The target was a thiamine phosphate synthase/TenI domain-containing protein from Zhouia.

Target sequence: MLIVITPENAMMSECRQLNEMFAAGLQYLHLRKPGYDEKQYIALLKGIEQEYLNKVVLHEHHHLCKSFGLKGVHLKEGFREGLTTQLPDYLLEFKREQFTVSTSFHDLSKLMQQNHWFDYALLSPVFNSISKEAYEGRGFRVKQLNGKVVGLGGISYDNMEKLVDLGYHGAAVLGAIWQSEDPIAAFKNIKSKYSFQDV

Starting minibinder sequence: SELRRENRAALARFAELNAEERRRRRAGLRPDSREGRELAQERHRAFLLVERLPQAIVRLDDEAKDASGNAGDDERDI

A model of the two together, with the target as the first chain:
Amino acid sequence: MLIVITPENAMMSECRQLNEMFAAGLQYLHLRKPGYDEKQYIALLKGIEQEYLNKVVLHEHHHLCKSFGLKGVHLKEGFREGLTTQLPDYLLEFKREQFTVSTSFHDLSKLMQQNHWFDYALLSPVFNSISKEAYEGRGFRVKQLNGKVVGLGGISYDNMEKLVDLGYHGAAVLGAIWQSEDPIAAFKNIKSKYSFQDV
Amino acid sequence: SELRRENRAALARFAELNAEERRRRRAGLRPDSREGRELAQERHRAFLLVERLPQAIVRLDDEAKDASGNAGDDERDI
Repeated sequence: MLIVITPENAMMSECRQLNEMFAAGLQYLHLRKPGYDEKQYIALLKGIEQEYLNKVVLHEHHHLCKSFGLKGVHLKEGFREGLTTQLPDYLLEFKREQFTVSTSFHDLSKLMQQNHWFDYALLSPVFNSISKEAYEGRGFRVKQLNGKVVGLGGISYDNMEKLVDLGYHGAAVLGAIWQSEDPIAAFKNIKSKYSFQDV
Repeated sequence: SELRRENRAALARFAELNAEERRRRRAGLRPDSREGRELAQERHRAFLLVERLPQAIVRLDDEAKDASGNAGDDERDI
């Protein structure tokens, strides 16, 4: 899985660039705009071509997922934890209509306990804290993980192979795309280096 | 924190309606009946509160931290 996460601040021609990334083979866009209200999310979704909307995963305003026919929803760690015992029933709102559900973990222990509720999970930060327990010869054993684990944090063209070697099922990129002078070219370069198998 | 109290109440109501839905379904309630649709509407209203209130709490907390000059790590919000 190769995931692009939207930049926090609005960028010039952002929706045009997203549509060009979709045309270049983007399959997973995580629409994340912290602090944006519902109207601002709707405006972004209306800027995405109709044929690409089913590749969009919402971080906020999850009720828009069904009305726009999106791919699914993503639960931030704090939001997921705040649901407590209601997590399964919250997720069922989306799973019963075959929308994807995903979340983030910053802790291997919590990931191992809760990942089975989700279609995939982001684990972060990969390149700041992951050099020890997660990737020593008994780290992330694929047989012991429930679902797919996607790496997040400091991922770029240069370290994509290391992420594969660590046993991740995919990569989520943010700064490597949007801090580039040409985000579409950056996406194409990262995609060309991408070697994870889709399941 | 009135907002946090409202959030706990919304979670409790959502839990109550989900338990009620499961109980009525075991008793043979059809989802497309008038009674089934009324329960679904009430449950949907509770779902919307459960979706919105935690986000409002996080937004207020972030505004307080921004005023103090505490720069957050972007990946904590993902």

All structures and binding changes described here were predicted by a computational model, and none was observed experimentally.

## Variant 1: L11F+R59E

L11F+R59E was far inferior to the starting design by the score. Binder L11, in helix 1, had packed against target L83 and Q86, and binder R59, in helix 2, against target G35. The model could not place the variant reliably, so its contacts were unknown. An aromatic ring may have been too bulky at position 11, or the charge reversal may have been unfavorable near target E60. The starting design remained the running best.

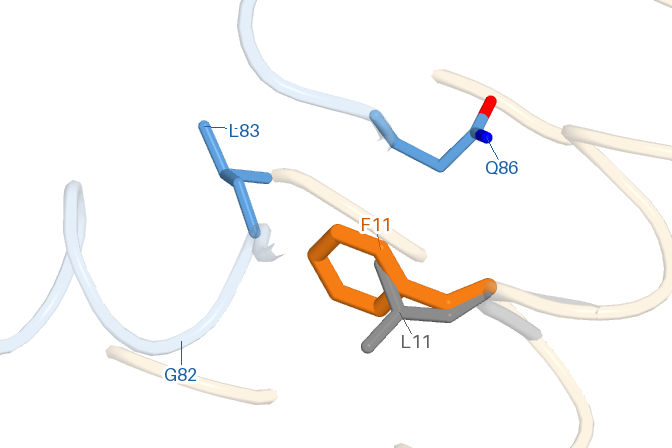
L11F laid onto the earlier pose near target G82, L83 and Q86, with the old side chain gray, the new one orange and target residues blue. These views use one predicted model apiece and draw its polar contacts as dashes; the description keeps to bonds found in a majority of the models.

## Variant 2: A15G+D66R

By the model, A15G+D66R was more likely to bind, and it became the running best. Binder A15, in helix 1, had rested against target Q86, which the glycine only grazed. Position 66, in helix 2, had no consistent target contact with either side chain. Elsewhere, binder Q55 gained a hydrogen bond to target E60. A small adjustment in how the helices sat could have helped, but the contacts did not reveal which mutation was responsible.

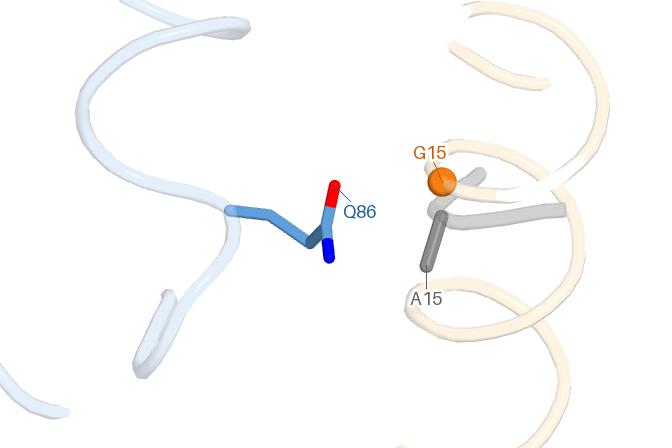
A15G beside target Q86.

## Variant 3: F14H+F47I

F14H+F47I was much less likely to bind, by the model, and was discarded. Binder F14 had packed against target Q86, D89 and Y90, and binder F47 against target Y90, E93 and F94, so one ring from each helix met the same tyrosine. The variant had no dependable pose. Histidine is smaller and more polar than phenylalanine, and isoleucine lacks its flat face, so either could have weakened this aromatic cluster.

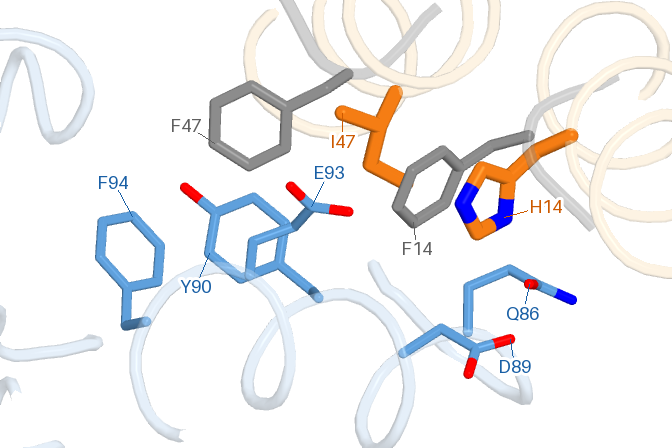
F14H and F47I laid onto the earlier pose near target Q86, D89, Y90, E93 and F94.

## Variant 4: E21S+L48F

The score rated E21S+L48F far inferior to the running best, and neither mutation was kept. Binder E21, in helix 1, had only brushed target R96, while L48, in helix 2, had packed against target H63. Neither replacement held a target contact. The binder also moved, separating its Q55 from target F79, breaking that residue's hydrogen bond to target E60, and taking its V58 off target G78. The larger ring at position 48 may have displaced helix 2, although it was not tested alone.

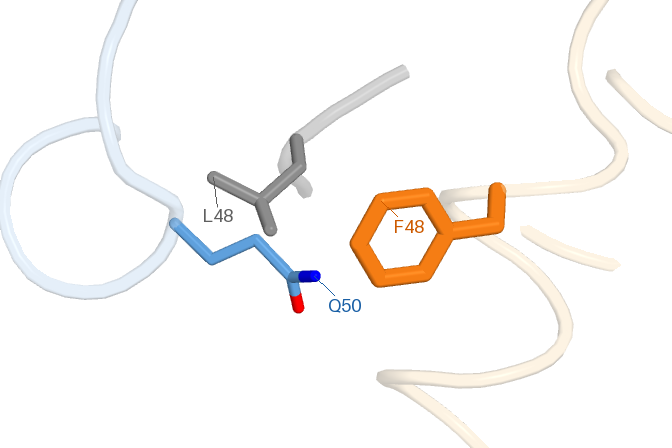
L48F near target Q50, with the old binder laid onto the new pose.

## Variant 5: F14W+E51Q

F14W+E51Q was about level with the running best by the score and was not adopted. Binder W14 retained the packing against target Q86, D89 and Y90 and also reached E93, suggesting room for a larger ring. Binder Q51, in helix 2, reproduced the glutamate's packing on target H61, H62 and H63 and its hydrogen bonds to the last two, so these apparently needed no negative charge.

Binder N7 and Q55 gained hydrogen bonds to the backbones of target G82 and H61, respectively, and binder V58 packed on target F79. These gains may have been offset as binder N18 left target D89 and Q55 lost its bond to target E60.

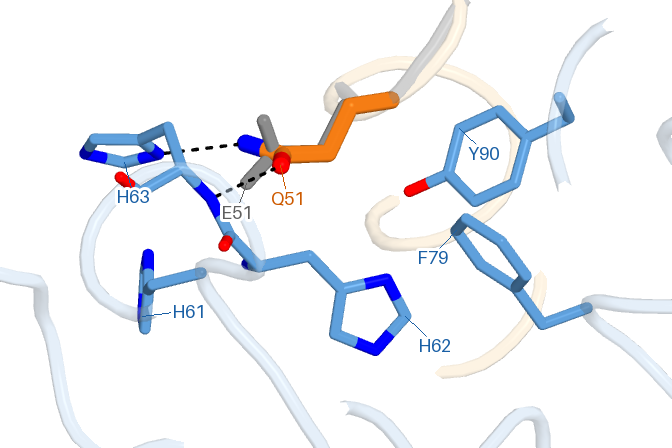
E51Q among target H61, H62, H63, F79 and Y90.

## Variant 6: R22D+R43S

The model judged R22D+R43S less likely to bind, leaving the running best unchanged. Binder R22, in helix 1, had formed a salt bridge with target D89, and R43, in helix 2, another with target E93. The aspartate made no lasting contact, and the serine scarcely reached E93. Losing both bridges probably outweighed the relief of two like-charge pairings, binder R43 with target R96 and binder D74 with target E8.

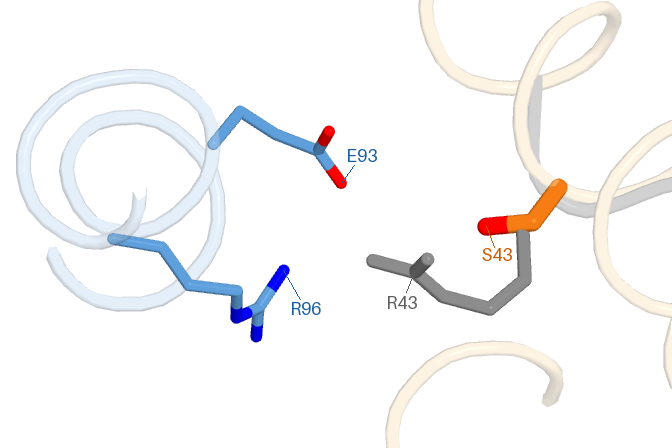
R43S near target E93 and R96.

## Variant 7: E51S+P54G

E51S+P54G was superior by the score and became the running best, joining A15G+D66R. Binder E51 had packed and hydrogen-bonded along the target's H61–H63 stretch, whereas the shorter serine packed against target Y90 and hydrogen-bonded to it. Binder P54, within helix 2, had packed on target F79, which the glycine touched only lightly.

Nearby, binder Q55 exchanged its hydrogen bond to target E60 for one to the backbone of target H61, and binder V58 replaced Q55 against target F79. Binder L48 no longer packed on target H63. Smaller side chains may have let the helix settle better, and removing proline restored a backbone hydrogen-bond donor. Neither mutation could be credited alone.

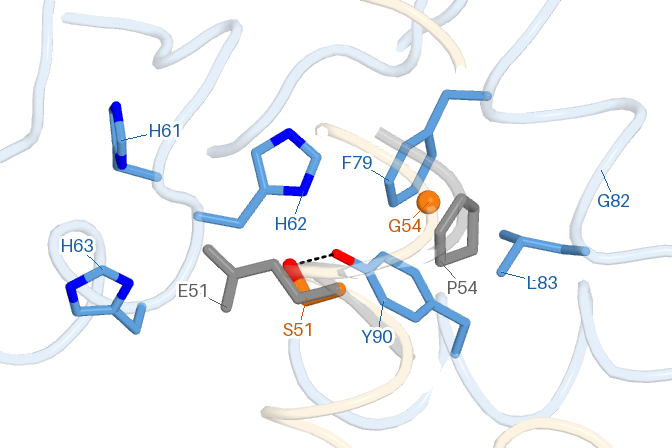
E51S and P54G with target H61, H62, H63, F79, G82, L83 and Y90.

## Variant 8: L11V+E21L

By the model, L11V+E21L was about as likely to bind as the running best, and it was set aside. Binder V11 preserved the packing against target L83 and Q86, suggesting that a smaller aliphatic group sufficed. Binder L21 lost the glutamate's marginal contact with target R96. New hydrogen bonds from binder N18 to target D89 and from binder H44 to target E93 brought no net predicted gain.

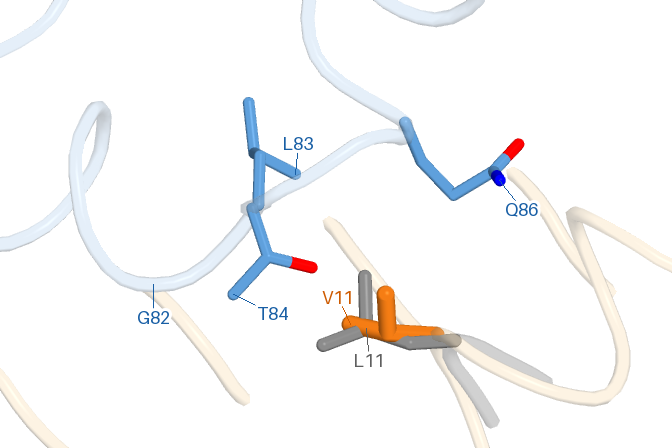
L11V near target G82, L83, T84 and Q86.

## Variant 9: R43K+Q55D

R43K+Q55D left the score essentially unchanged and was not retained. Binder K43 kept both the salt bridge with target E93 and the proximity to target R96. Binder D55 still packed on target E60 and bonded to the H61 backbone, but it lost the glutamine's other hydrogen bond to H61 and set a negative charge beside E60. Renewed packing of binder L48 on target H63 may have compensated.

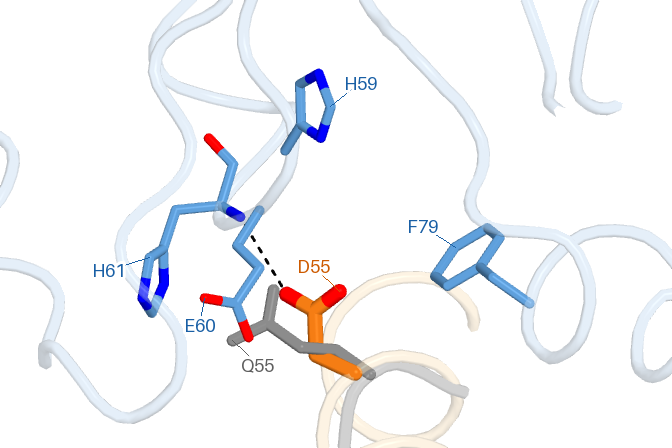
Q55D near target H59, E60, H61 and F79.

## Variant 10: R37I+E75T

R37I+E75T was neither superior nor inferior by the score, so the running best stood. Binder position 37, in helix 2, had no stable target contact before or after. Binder E75, in the C-terminal loop, had skimmed several target residues, including H106, S124 and L152. The threonine packed on L152 and hydrogen-bonded to H106 through its backbone, an interaction that requires no particular side chain.

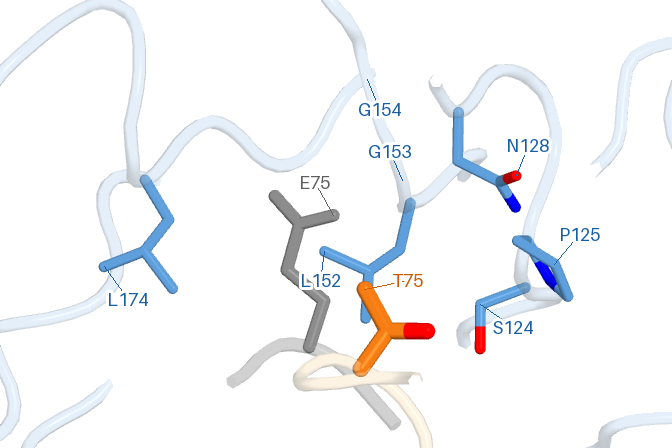
E75T near target S124, P125, N128, L152, G153, G154 and L174.

## Variant 11: E75L+R76E

The model found E75L+R76E roughly as likely to bind as the running best, and the pair was dropped. Binder L75 made the backbone hydrogen bond to target H106 and, unlike the loosely placed glutamate, packed against target S124, P125, L152 and G153. Binder position 76 merely grazed target H106 with either charge. The contacts did not explain why the added packing yielded no benefit.

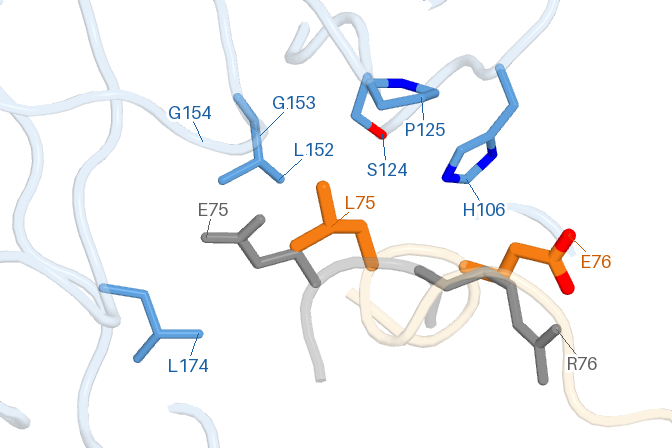
E75L and R76E near target H106, S124, P125, L152, G153, G154 and L174.

## Variant 12: E6R+N7R

E6R+N7R scored on a par with the running best and was not carried forward. Early in binder helix 1, position 6 held no target contact with either charge. Binder R7 packed on target G82, which the asparagine had only brushed. Neither arginine formed a salt bridge with the target, which may explain their small effect.

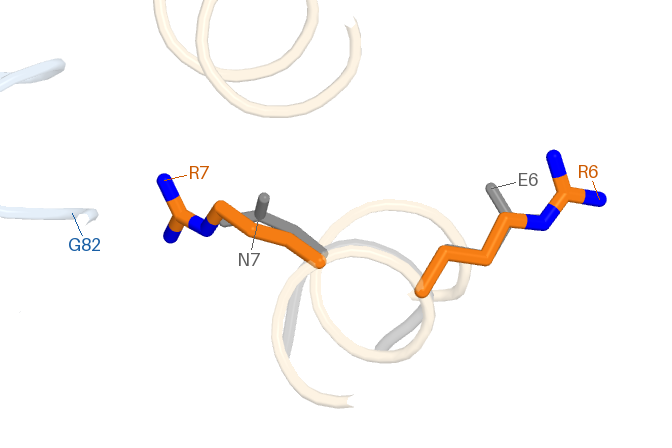
E6R and N7R near target G82.

## Variant 13: L60R+E75T

With L60R+E75T, the modelled likelihood of binding hardly moved, and the running best was kept. Binder position 60, in helix 2, had no persistent target contact as leucine or arginine. Binder T75 replaced the glutamate's glancing contacts with hydrogen bonds to target H106 and S124 and packing on S124 and L152. Binder R76 also gained a salt bridge with target E77. Such bonds may have done little to offset the cost of ordering a loop.

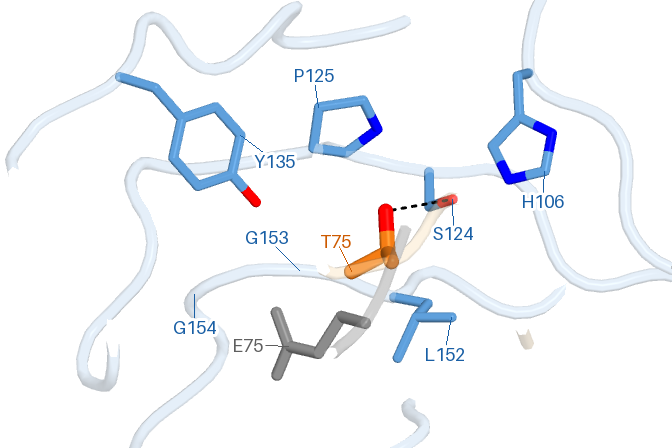
E75T near target H106, S124, P125, Y135, L152, G153 and G154.

## Variant 14: R43K+R76D

R43K+R76D was comparable to the running best by the score and did not replace it. Binder K43 again maintained the salt bridge with target E93. Whereas binder R76 had hardly touched target H106, D76 bonded to it through the backbone and also packed on and hydrogen-bonded to target Y135. Binder D73 gained contacts with target S129 and K132, and binder V58 with target K76, all without a clear predicted benefit.

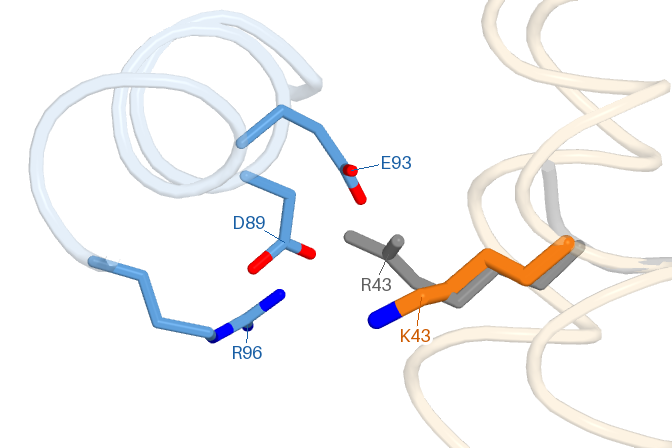
R43K near target D89, E93 and R96.

## Variant 15: E75T+R76D

By the model, E75T+R76D was no more or less likely to bind, and it was not adopted. Binder T75 once more hydrogen-bonded to target H106 and S124 and packed on L152. Binder D76, like the arginine, only skimmed target H106. Its earlier contact with target Y135 did not recur, suggesting that the loop had no single favored arrangement.

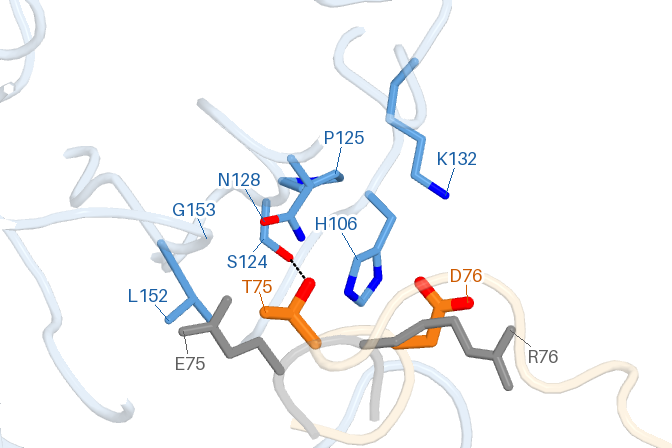
E75T and R76D near target H106, S124, P125, N128, K132, L152 and G153.

## Final design

The best design was variant 7, carrying A15G+E51S+P54G+D66R. It was far superior to the start by the score, and its interface was predicted with confidence.

Final sequence: SELRRENRAALARFGELNAEERRRRRAGLRPDSREGRELAQERHRAFLLVSRLGQAIVRLDDEAKRASGNAGDDERDI

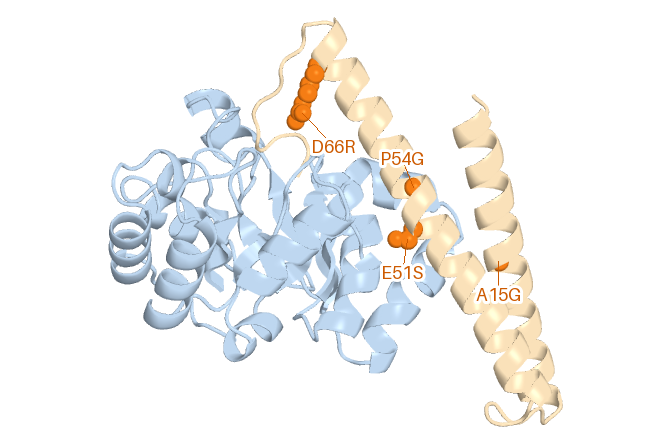
The final complex, with the target pale blue, the binder pale orange and side chains that differ from the start as orange spheres.

The predictions favored large aromatic side chains at binder positions 14 and 47 around target Y90, supported by binder V50. Tryptophan was tolerated at 14, and leucine or valine suited position 11 against target L83 and Q86. Positive charges at binder positions 22 and 43 paired with target D89 and E93, with lysine serving at 43.

Along helix 2, the model preferred serine at 51, bonded to target Y90, together with glycine at 54. Binder Q55 engaged target E60 and H61, V58 covered target G78 and F79, and R59 formed a salt bridge with target E60. Binder I78 packed against target I5, R32 and L152, although no mutation tested its importance. Added contacts at binder positions 75 and 76 brought no predicted gain.

The predictions argued against removing both helix 14/47 phenylalanines in favor of histidine and isoleucine, giving up the salt bridges at both 22 and 43, combining a ring at 11 with an acid at 59, or combining a ring at 48 with serine at 21. Each of these cautions applied to a pair of mutations, whose separate effects remained unknown.